Mutating a minibinder against a bacterial Pleckstrin homology domain

The target is a bacterial Pleckstrin homology domain-containing protein from Bacillota, or possibly one domain of it.

Target sequence: MTNLSWIFYKEIPVPHDVQELLINGEVAERAFRTVRDVAIFTNKRLIVKDVQGLTGSKVEIYSLPYSSVHMWSTENAGMLDFTSEVELWTRAGNIKIQLKRDINIRTFERLLAEYIL

Starting binder sequence: SREEQDAALLAYQLNQFLADIRAHFLAEGLSPAEARRAQLRRFRQYVADETDPEIRAVAERILREMEQ

A model of the two together, with the target as the first chain:
């Protein structure tokens, strides 16, 4: 199984079409632009819409319940790295999220803690 | 520069996206030439639909290189 990796470029307003994915009692609160589409933090899970381009019409939707995260780490960008990195260890495998330098790593760490804990 | 570093990161991610598109078409049984044409068509649509100016600029550059 391949590990998942995404880069978050900037925070954006939550797209309205995300409402179609939500369940009763679920609220989309924050959204970040990715290369392929968008990542959304809800009160229940992290949703990543990943336009795979597999058939030109397929969109993979990843749902990561916060309870599935066993541990996470953060690492500031080094000289050869252009982004800060967050790694999540989950039952589904490791997930890497690279943050463009405009996204403050400390603020993002706090966001994760608020949702996961 | 900051701008060059940002563009390099975007290009890396877009090339991974392109590789995934091509791998999909090869897995469907298309020949390498057919997969290349399908990949180009799909990416051309991606560029046409992209509204973020930073992502679009890098994607347009890659598309121009692919069409040479």
């Amino acid at each position: 199984m391949t590990n998942l990796s995404w880069i978050f470029y900037k925070e954006i307003p939550v797209p309205h079409d995300v409402q179609e994915l939500l369940i009763n009692g679920e609220v989309a609160e924050r959204a970040f632009r990715t290369v392929r589409d968008v990542a959304i933090f809800t009160n229940k899970r992290l949703i990543v819409k990943d336009v795979q381009g597999l058939t030109g019409s397929k969109v993979e939707i990843y749902s990561l319940p916060y309870s599935s995260v066993h541990m996470w780490s953060t690492e500031n960008a080094g000289m050869l790295d252009f982004t800060s990195e967050v790694e999540l260890w989950t039952r589904a495998g490791n997930i890497k999220i690279q943050l463009k330098r405009d996204i403050n790593i400390r603020t993002f760490e706090r966001l994760l803690a608020e949702y996961i804990l | 520069s900051r701008e060059e570093q940002d563009a390099a990161l975007l290009a890396y991610q877009l090339n991974q996206f392109l590789a995934d598109i091509r791998a999909h078409f090869l897995a469907e049984g298309l020949s390498p030439a057919e997969a290349r044409r399908a990949q180009l068509r799909r990416f051309r649509q991606y560029v046409a639909d992209e509204t973020d100016p930073e992502i679009r600029a890098v994607a347009e550059r890659i598309l121009r290189e692919m069409e040479q």

All structures and binding effects here are computed estimates that experiments would have to confirm.

If the binder mutations Glu28 to Tyr, Tyr46 to Asn and Ile55 to Tyr were the only differences from the starting design, would binding remain the same? Prediction: No, it would decrease. Originally, Tyr46 on helix 2 hydrogen-bonds to the backbone of target Val35, Ile55 on helix 3 grazes target Arg33, and Glu28 on helix 1 has no lasting contact. The variant cannot be placed reliably. Asn may be too short to reach that backbone, but this step cannot separate the mutations. The starting binder remains the working design, on which the next step builds.

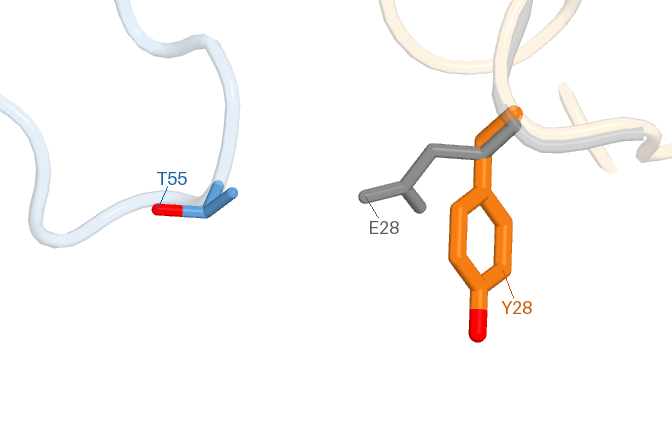
Glu28 to Tyr near target Thr55, overlaid on the earlier pose, with the old side chain gray, the new one orange and target residues blue, as in all close-ups. In every panel, a dashed line is a polar contact in that particular model; the text counts only contacts that most of the models share.

What does Phe17 to Asn do to affinity for the target? Prediction: It lowers it. Phe17, on helix 1, rests against target Arg36, and with Asn the binding pose becomes uncertain. An aromatic ring offers arginine a broad surface that a small amide probably cannot replace. Phe17 stays.

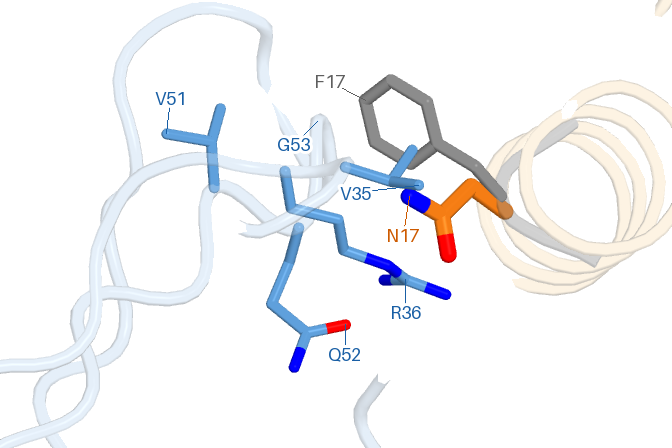
Phe17 to Asn, overlaid on the earlier pose, with target Val35, Arg36 and Val51 to Gly53.

Should the Arg42 to Tyr variant be considered a downgrade from the working design? Prediction: Yes, a downgrade. Arg42 reaches from helix 2 to Gly53 in a target loop, while the Tyr variant has no dependable pose. A rigid ring may fit this loop less well than a long, flexible side chain. Arg42 is retained.

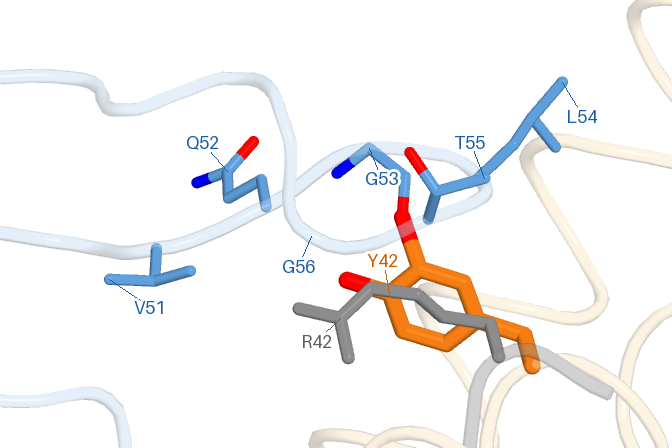
Arg42 to Tyr beside target residues Val51 to Gly56.

Could Leu10 to Ile, Phe17 to Leu and Ile55 to Val together weaken the interaction with the target? Prediction: Yes, they likely weaken it. Leu10, on helix 1, lies against target Tyr9, Phe17 meets target Arg36, and Ile55 brushes target Arg33. Every replacement is hydrophobic, yet no clear pose emerges. Shape may matter as well as hydrophobicity, though no single mutation can be blamed. All three are dropped.

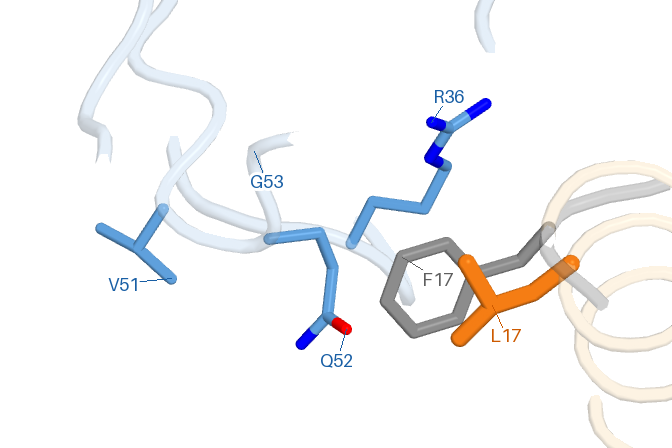
Phe17 to Leu with target Arg36, Val51, Gln52 and Gly53.

If Leu10 to Asp were the only difference from the working design, would binding remain the same? Prediction: Yes, it would stay about the same. This mutation puts a charge where Leu10 touches the ring of target Tyr9. The variant's placement is uncertain, so contacts cannot explain the tolerance, and it is weak evidence that Asp suits the site. Leu10 stays.

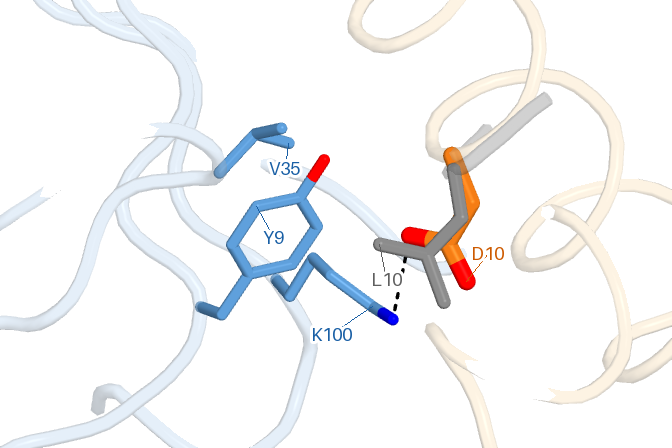
Leu10 to Asp with target Tyr9, Val35 and Lys100.

What does Leu10 to Val do to affinity? Prediction: It lowers it. The contact between Leu10 and target Tyr9 gives way to an unresolved pose. Since Asp is tolerated, a loss of hydrophobic bulk is not a sufficient explanation. Val branches next to the backbone, which generally disfavors a helix and may matter here. The mutation is discarded.

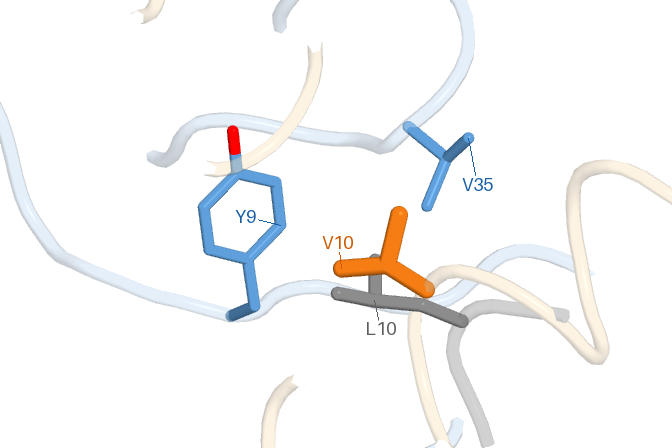
Leu10 to Val with target Tyr9 and Val35.

Is a variant with Asp6 to Tyr, His24 to Trp and Arg42 to His a downgrade? Prediction: Yes, a downgrade. On helix 1, Asp6 forms a salt bridge with target Lys100 and His24 skims target Gly53, which Arg42 also contacts. The variant has no trustworthy pose. Losing the charge pair, adding a bulky ring or shortening residue 42 could each contribute. The working design is unchanged.

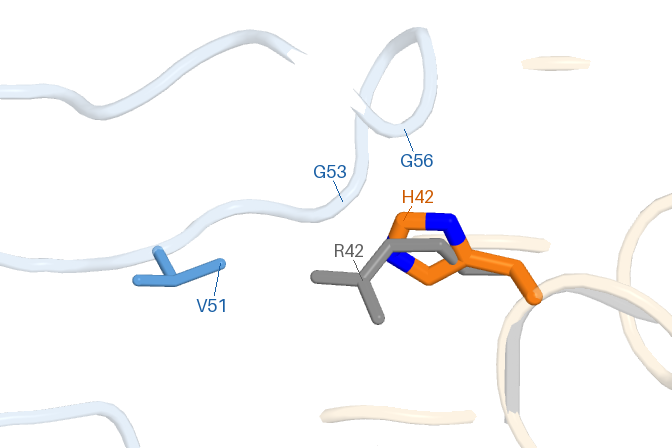
Arg42 to His, overlaid on the earlier pose, with target Val51, Gly53 and Gly56.

Could Ala8 to Met weaken the interaction? Prediction: Unlikely; it should strengthen it. Neither Ala nor Met at this helix 1 position holds a steady contact with the target, so direct contacts do not explain the gain. An indirect effect on how the helix sits is possible. Met8 joins the working design.

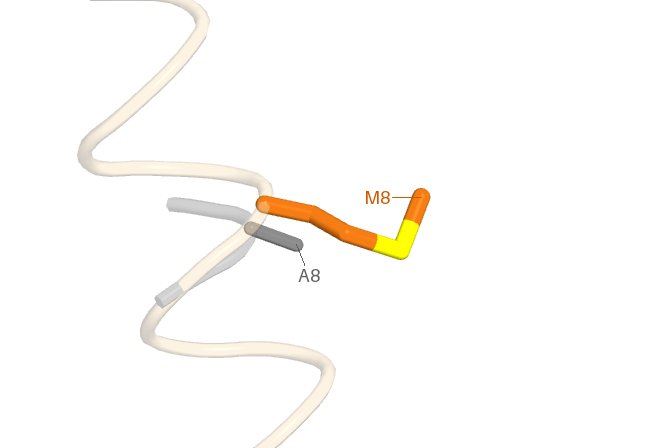
Ala8 to Met, with no target residue near enough to be drawn.

If Arg42 to Val were the only difference from this new working design, would binding remain the same? Prediction: No, it would decrease. Arg42 now hydrogen-bonds to the backbone of target Gly53 and Leu54 and also leans on that leucine. With Val, the binder cannot be positioned with confidence. Val's side chain donates no hydrogen bonds, and Tyr offers only one donor on a stiff ring, so arginine's reach and multiple donors plausibly suit this loop. Arg42 stays.

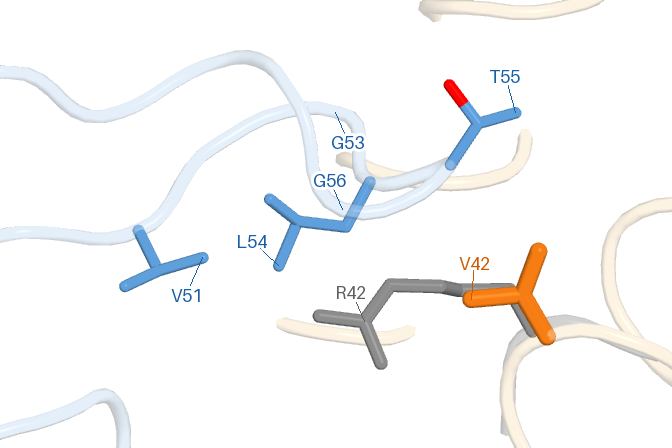
Arg42 to Val with target Val51 and Gly53 to Gly56.

What do Asp6 to Gln, Phe25 to Asp and Arg42 to Leu together do to affinity? Prediction: They lower it sharply. In the working design, Asp6 makes salt bridges with target Lys100 and Arg101, Phe25 on helix 1 rests on target Leu54, and Arg42 grips the backbone of that same loop. The variant's pose is undetermined. It gives up charge pairing, hydrophobic packing and hydrogen bonding at once, and their shares of the effect are unknown. None of the mutations is kept.

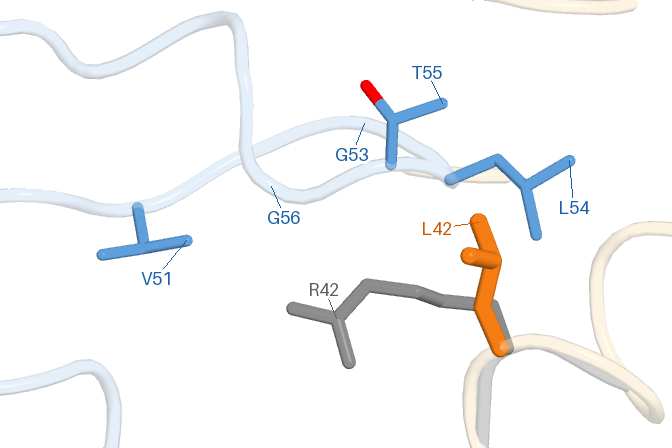
Arg42 to Leu, overlaid on the earlier pose, with target Val51 and Gly53 to Gly56.

Should the Gln13 to Met variant be considered a downgrade? Prediction: No, a large upgrade. Gln13, midway along helix 1, touches target Ile7 and Val35. Met keeps those contacts and adds target Tyr9 and Thr34. A flexible, nonpolar side chain probably fills this largely hydrophobic patch better than an amide, which needs hydrogen-bond partners when buried.

The pose also shifts. Binder Met8 now meets target Phe82, and binder Leu9 gains target Tyr9 and Thr83. In exchange, binder Asp6, His24 and Phe25 lose their packing against target Lys100, Gly53 and Leu54, respectively. Met13 is carried forward.

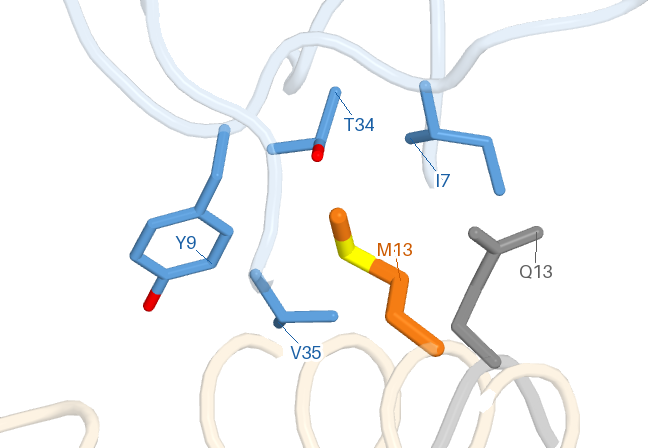
Gln13 to Met with target Ile7, Tyr9, Thr34 and Val35.

Could Met13 to Leu, Phe17 to Glu and Asp20 to Trp together weaken the interaction? Prediction: Yes, they likely weaken it greatly. These positions line one face of helix 1. Met13 fills the patch just described, Phe17 lies against target Arg36 and Leu54, and Asp20 also touches that leucine. No convincing pose is found for the variant. Glu could in principle pair with target Arg36, but it removes a ring, as Asn did earlier. The other mutations may matter just as much, and the set is rejected.

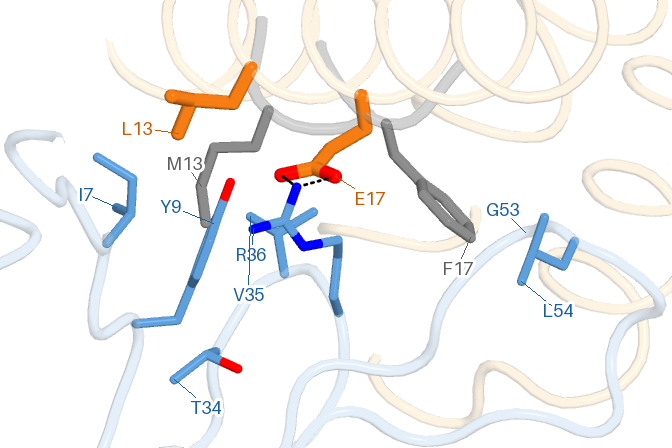
Met13 to Leu and Phe17 to Glu with target Ile7, Tyr9, Thr34 to Arg36, Gly53 and Leu54.

If Asp6 to Pro, Leu10 to Phe and Glu50 to Asn were the only differences from the working design, would binding remain the same? Prediction: No, it would decrease greatly. Asp6 pairs with target Lys100, Leu10 contacts target Tyr9, and Glu50, in the loop after helix 2, pairs with target Arg33. The variant's position is unclear. Both acidic partners are gone and proline tends to disrupt helices, so there are several possible causes. The working design stands.

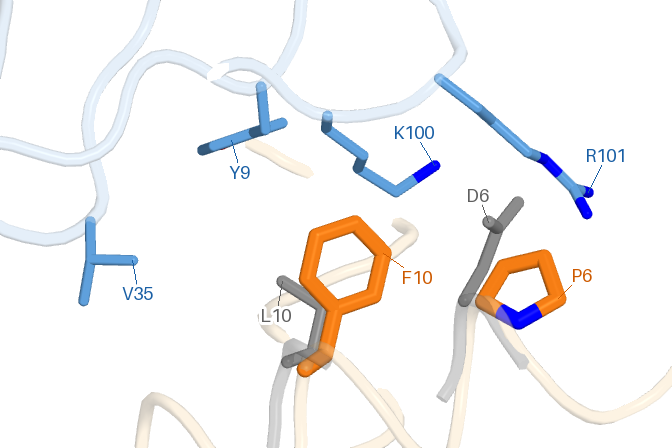
Leu10 to Phe and Asp6 to Pro with target Tyr9, Val35, Lys100 and Arg101.

What does Leu9 to His do to affinity? Prediction: It lowers it markedly. Binder Leu9, on helix 1, nestles among target Tyr9, Thr83 and Lys100. His keeps the lysine but trades the others for target Phe82 and Arg101. Elsewhere, binder Tyr12 moves from target Ile7 to Phe82, binder Met13 exchanges target Thr34 for Lys100, binder Leu14 loses target Val35, and binder Arg42 picks up packing against target Gln52. The polar ring seems to draw the helix off its hydrophobic seat, and the new contacts apparently do not compensate. Leu9 stays.

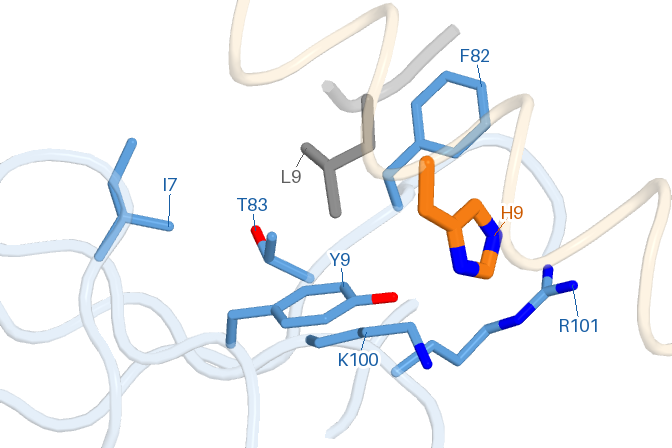
Leu9 to His with target Ile7, Tyr9, Phe82, Thr83, Lys100 and Arg101.

Is a variant with Arg2 to Lys, Gln5 to Glu and Leu14 to Phe a downgrade? Prediction: No, an upgrade. All three sit on helix 1. Arg2 has no stable contact at this stage, whereas Lys2 forms a salt bridge with target Asp102, despite the like charge of nearby target Lys100. Glu5, like Gln5, only grazes target Phe82 and Arg101. Phe14 rests on target Val35 as Leu14 does, with a larger side chain. Binder Arg42 also gains a hydrogen bond to the backbone of target Leu54, and binder Ile55 reaches target Tyr9. The credit cannot be divided, and all three mutations enter the working design.

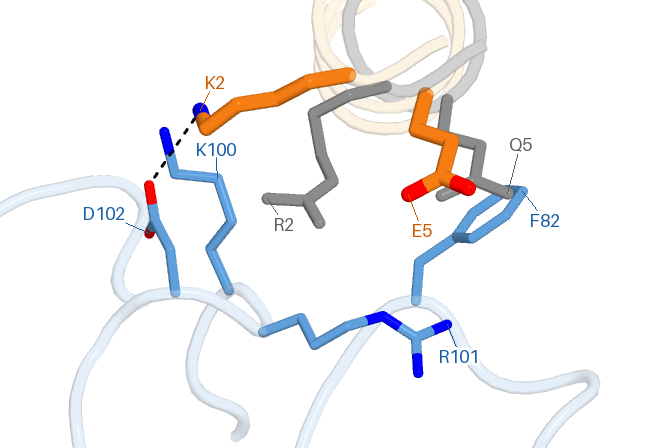
Arg2 to Lys and Gln5 to Glu with target Phe82, Lys100, Arg101 and Asp102.

Could Leu10 to Ile on its own weaken the interaction? Prediction: Yes, it likely weakens it. Ile still touches target Tyr9, though binder Lys2 loses its packing against target Asp102. Like Val, Ile branches next to the backbone, while Leu and the tolerated Asp do not. A subtle disturbance of helix 1 would fit all these results. Leu10 is retained.

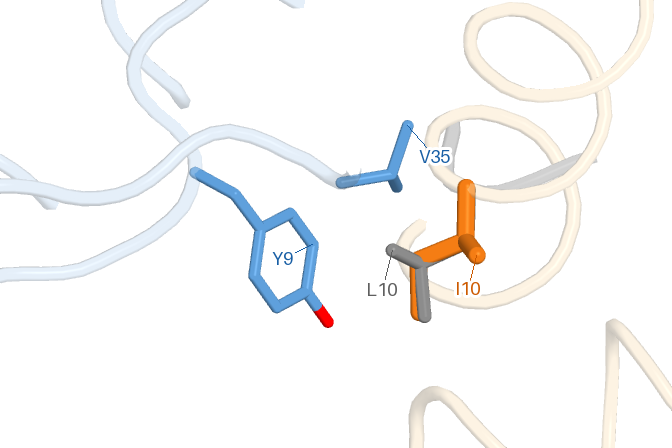
Leu10 to Ile with target Tyr9 and Val35.

If Glu50 to Leu were the only difference from the working design, would binding remain the same? Prediction: No, it would decrease greatly. The salt bridge from this binder loop to target Arg33 disappears, and Leu finds no steady partner. Binder Met13 also loses target Thr34, and binder Arg42 loses its hydrogen bond to the backbone of target Leu54. The charge pair thus appears to help position the wider interface. Glu50 stays.

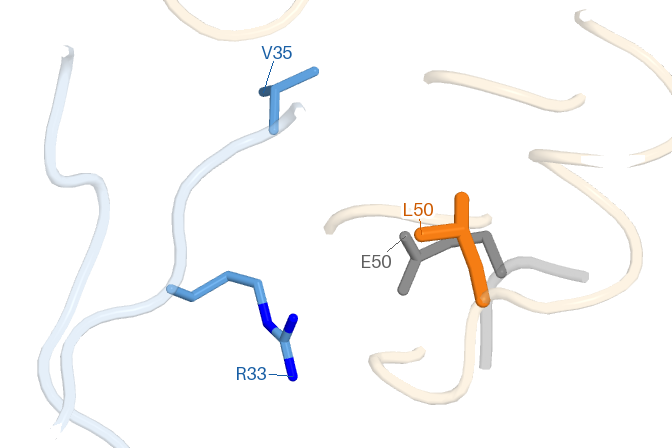
Glu50 to Leu with target Arg33 and Val35.

The best design overall carries Arg2 to Lys, Gln5 to Glu, Ala8 to Met, Gln13 to Met and Leu14 to Phe. It is predicted to bind far better than the starting binder, and its modelled interface is well defined.

Final binder sequence: SKEEEDAMLLAYMFNQFLADIRAHFLAEGLSPAEARRAQLRRFRQYVADETDPEIRAVAERILREMEQ

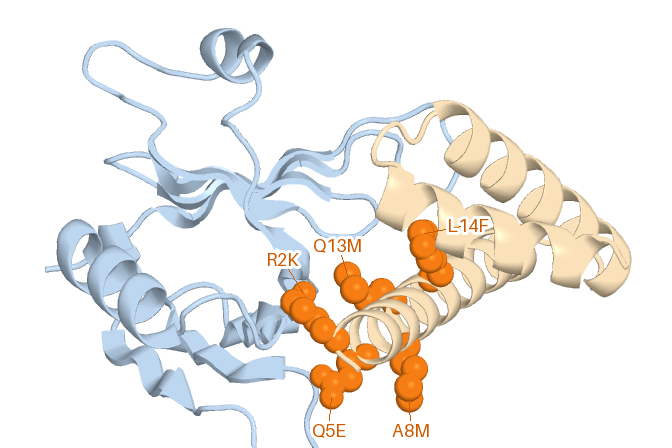
The final complex, with the target pale blue, the binder pale orange and side chains that differ from the start as orange spheres.

For this target, the predictions favor a nonpolar face on helix 1. Binder Met13 spans target Ile7, Tyr9, Thr34 and Val35, binder Leu9 sits among target Tyr9, Thr83 and Lys100, and binder Phe17 covers target Arg36 and Leu54. Binder Met8, Leu10, Tyr12 and Phe14 extend this surface in the model.

Around that face, the predictions favor matched polar groups, most clearly an acid at binder position 50 for target Arg33 and arginine at binder position 42 for the backbone of target Gly53 and Leu54. The model also pairs binder Lys2 with target Asp102, binder Asp6 with target Lys100, binder Asp52 and Glu54 with target Lys10, and binder Tyr46 with the backbone of target Val35, though no step tests these alone.

In the binder, the predictions argue against polar replacements for Leu9, Met13 or Phe17, against Val or Ile at position 10, and against giving up Arg42 or the negative charge of Glu50.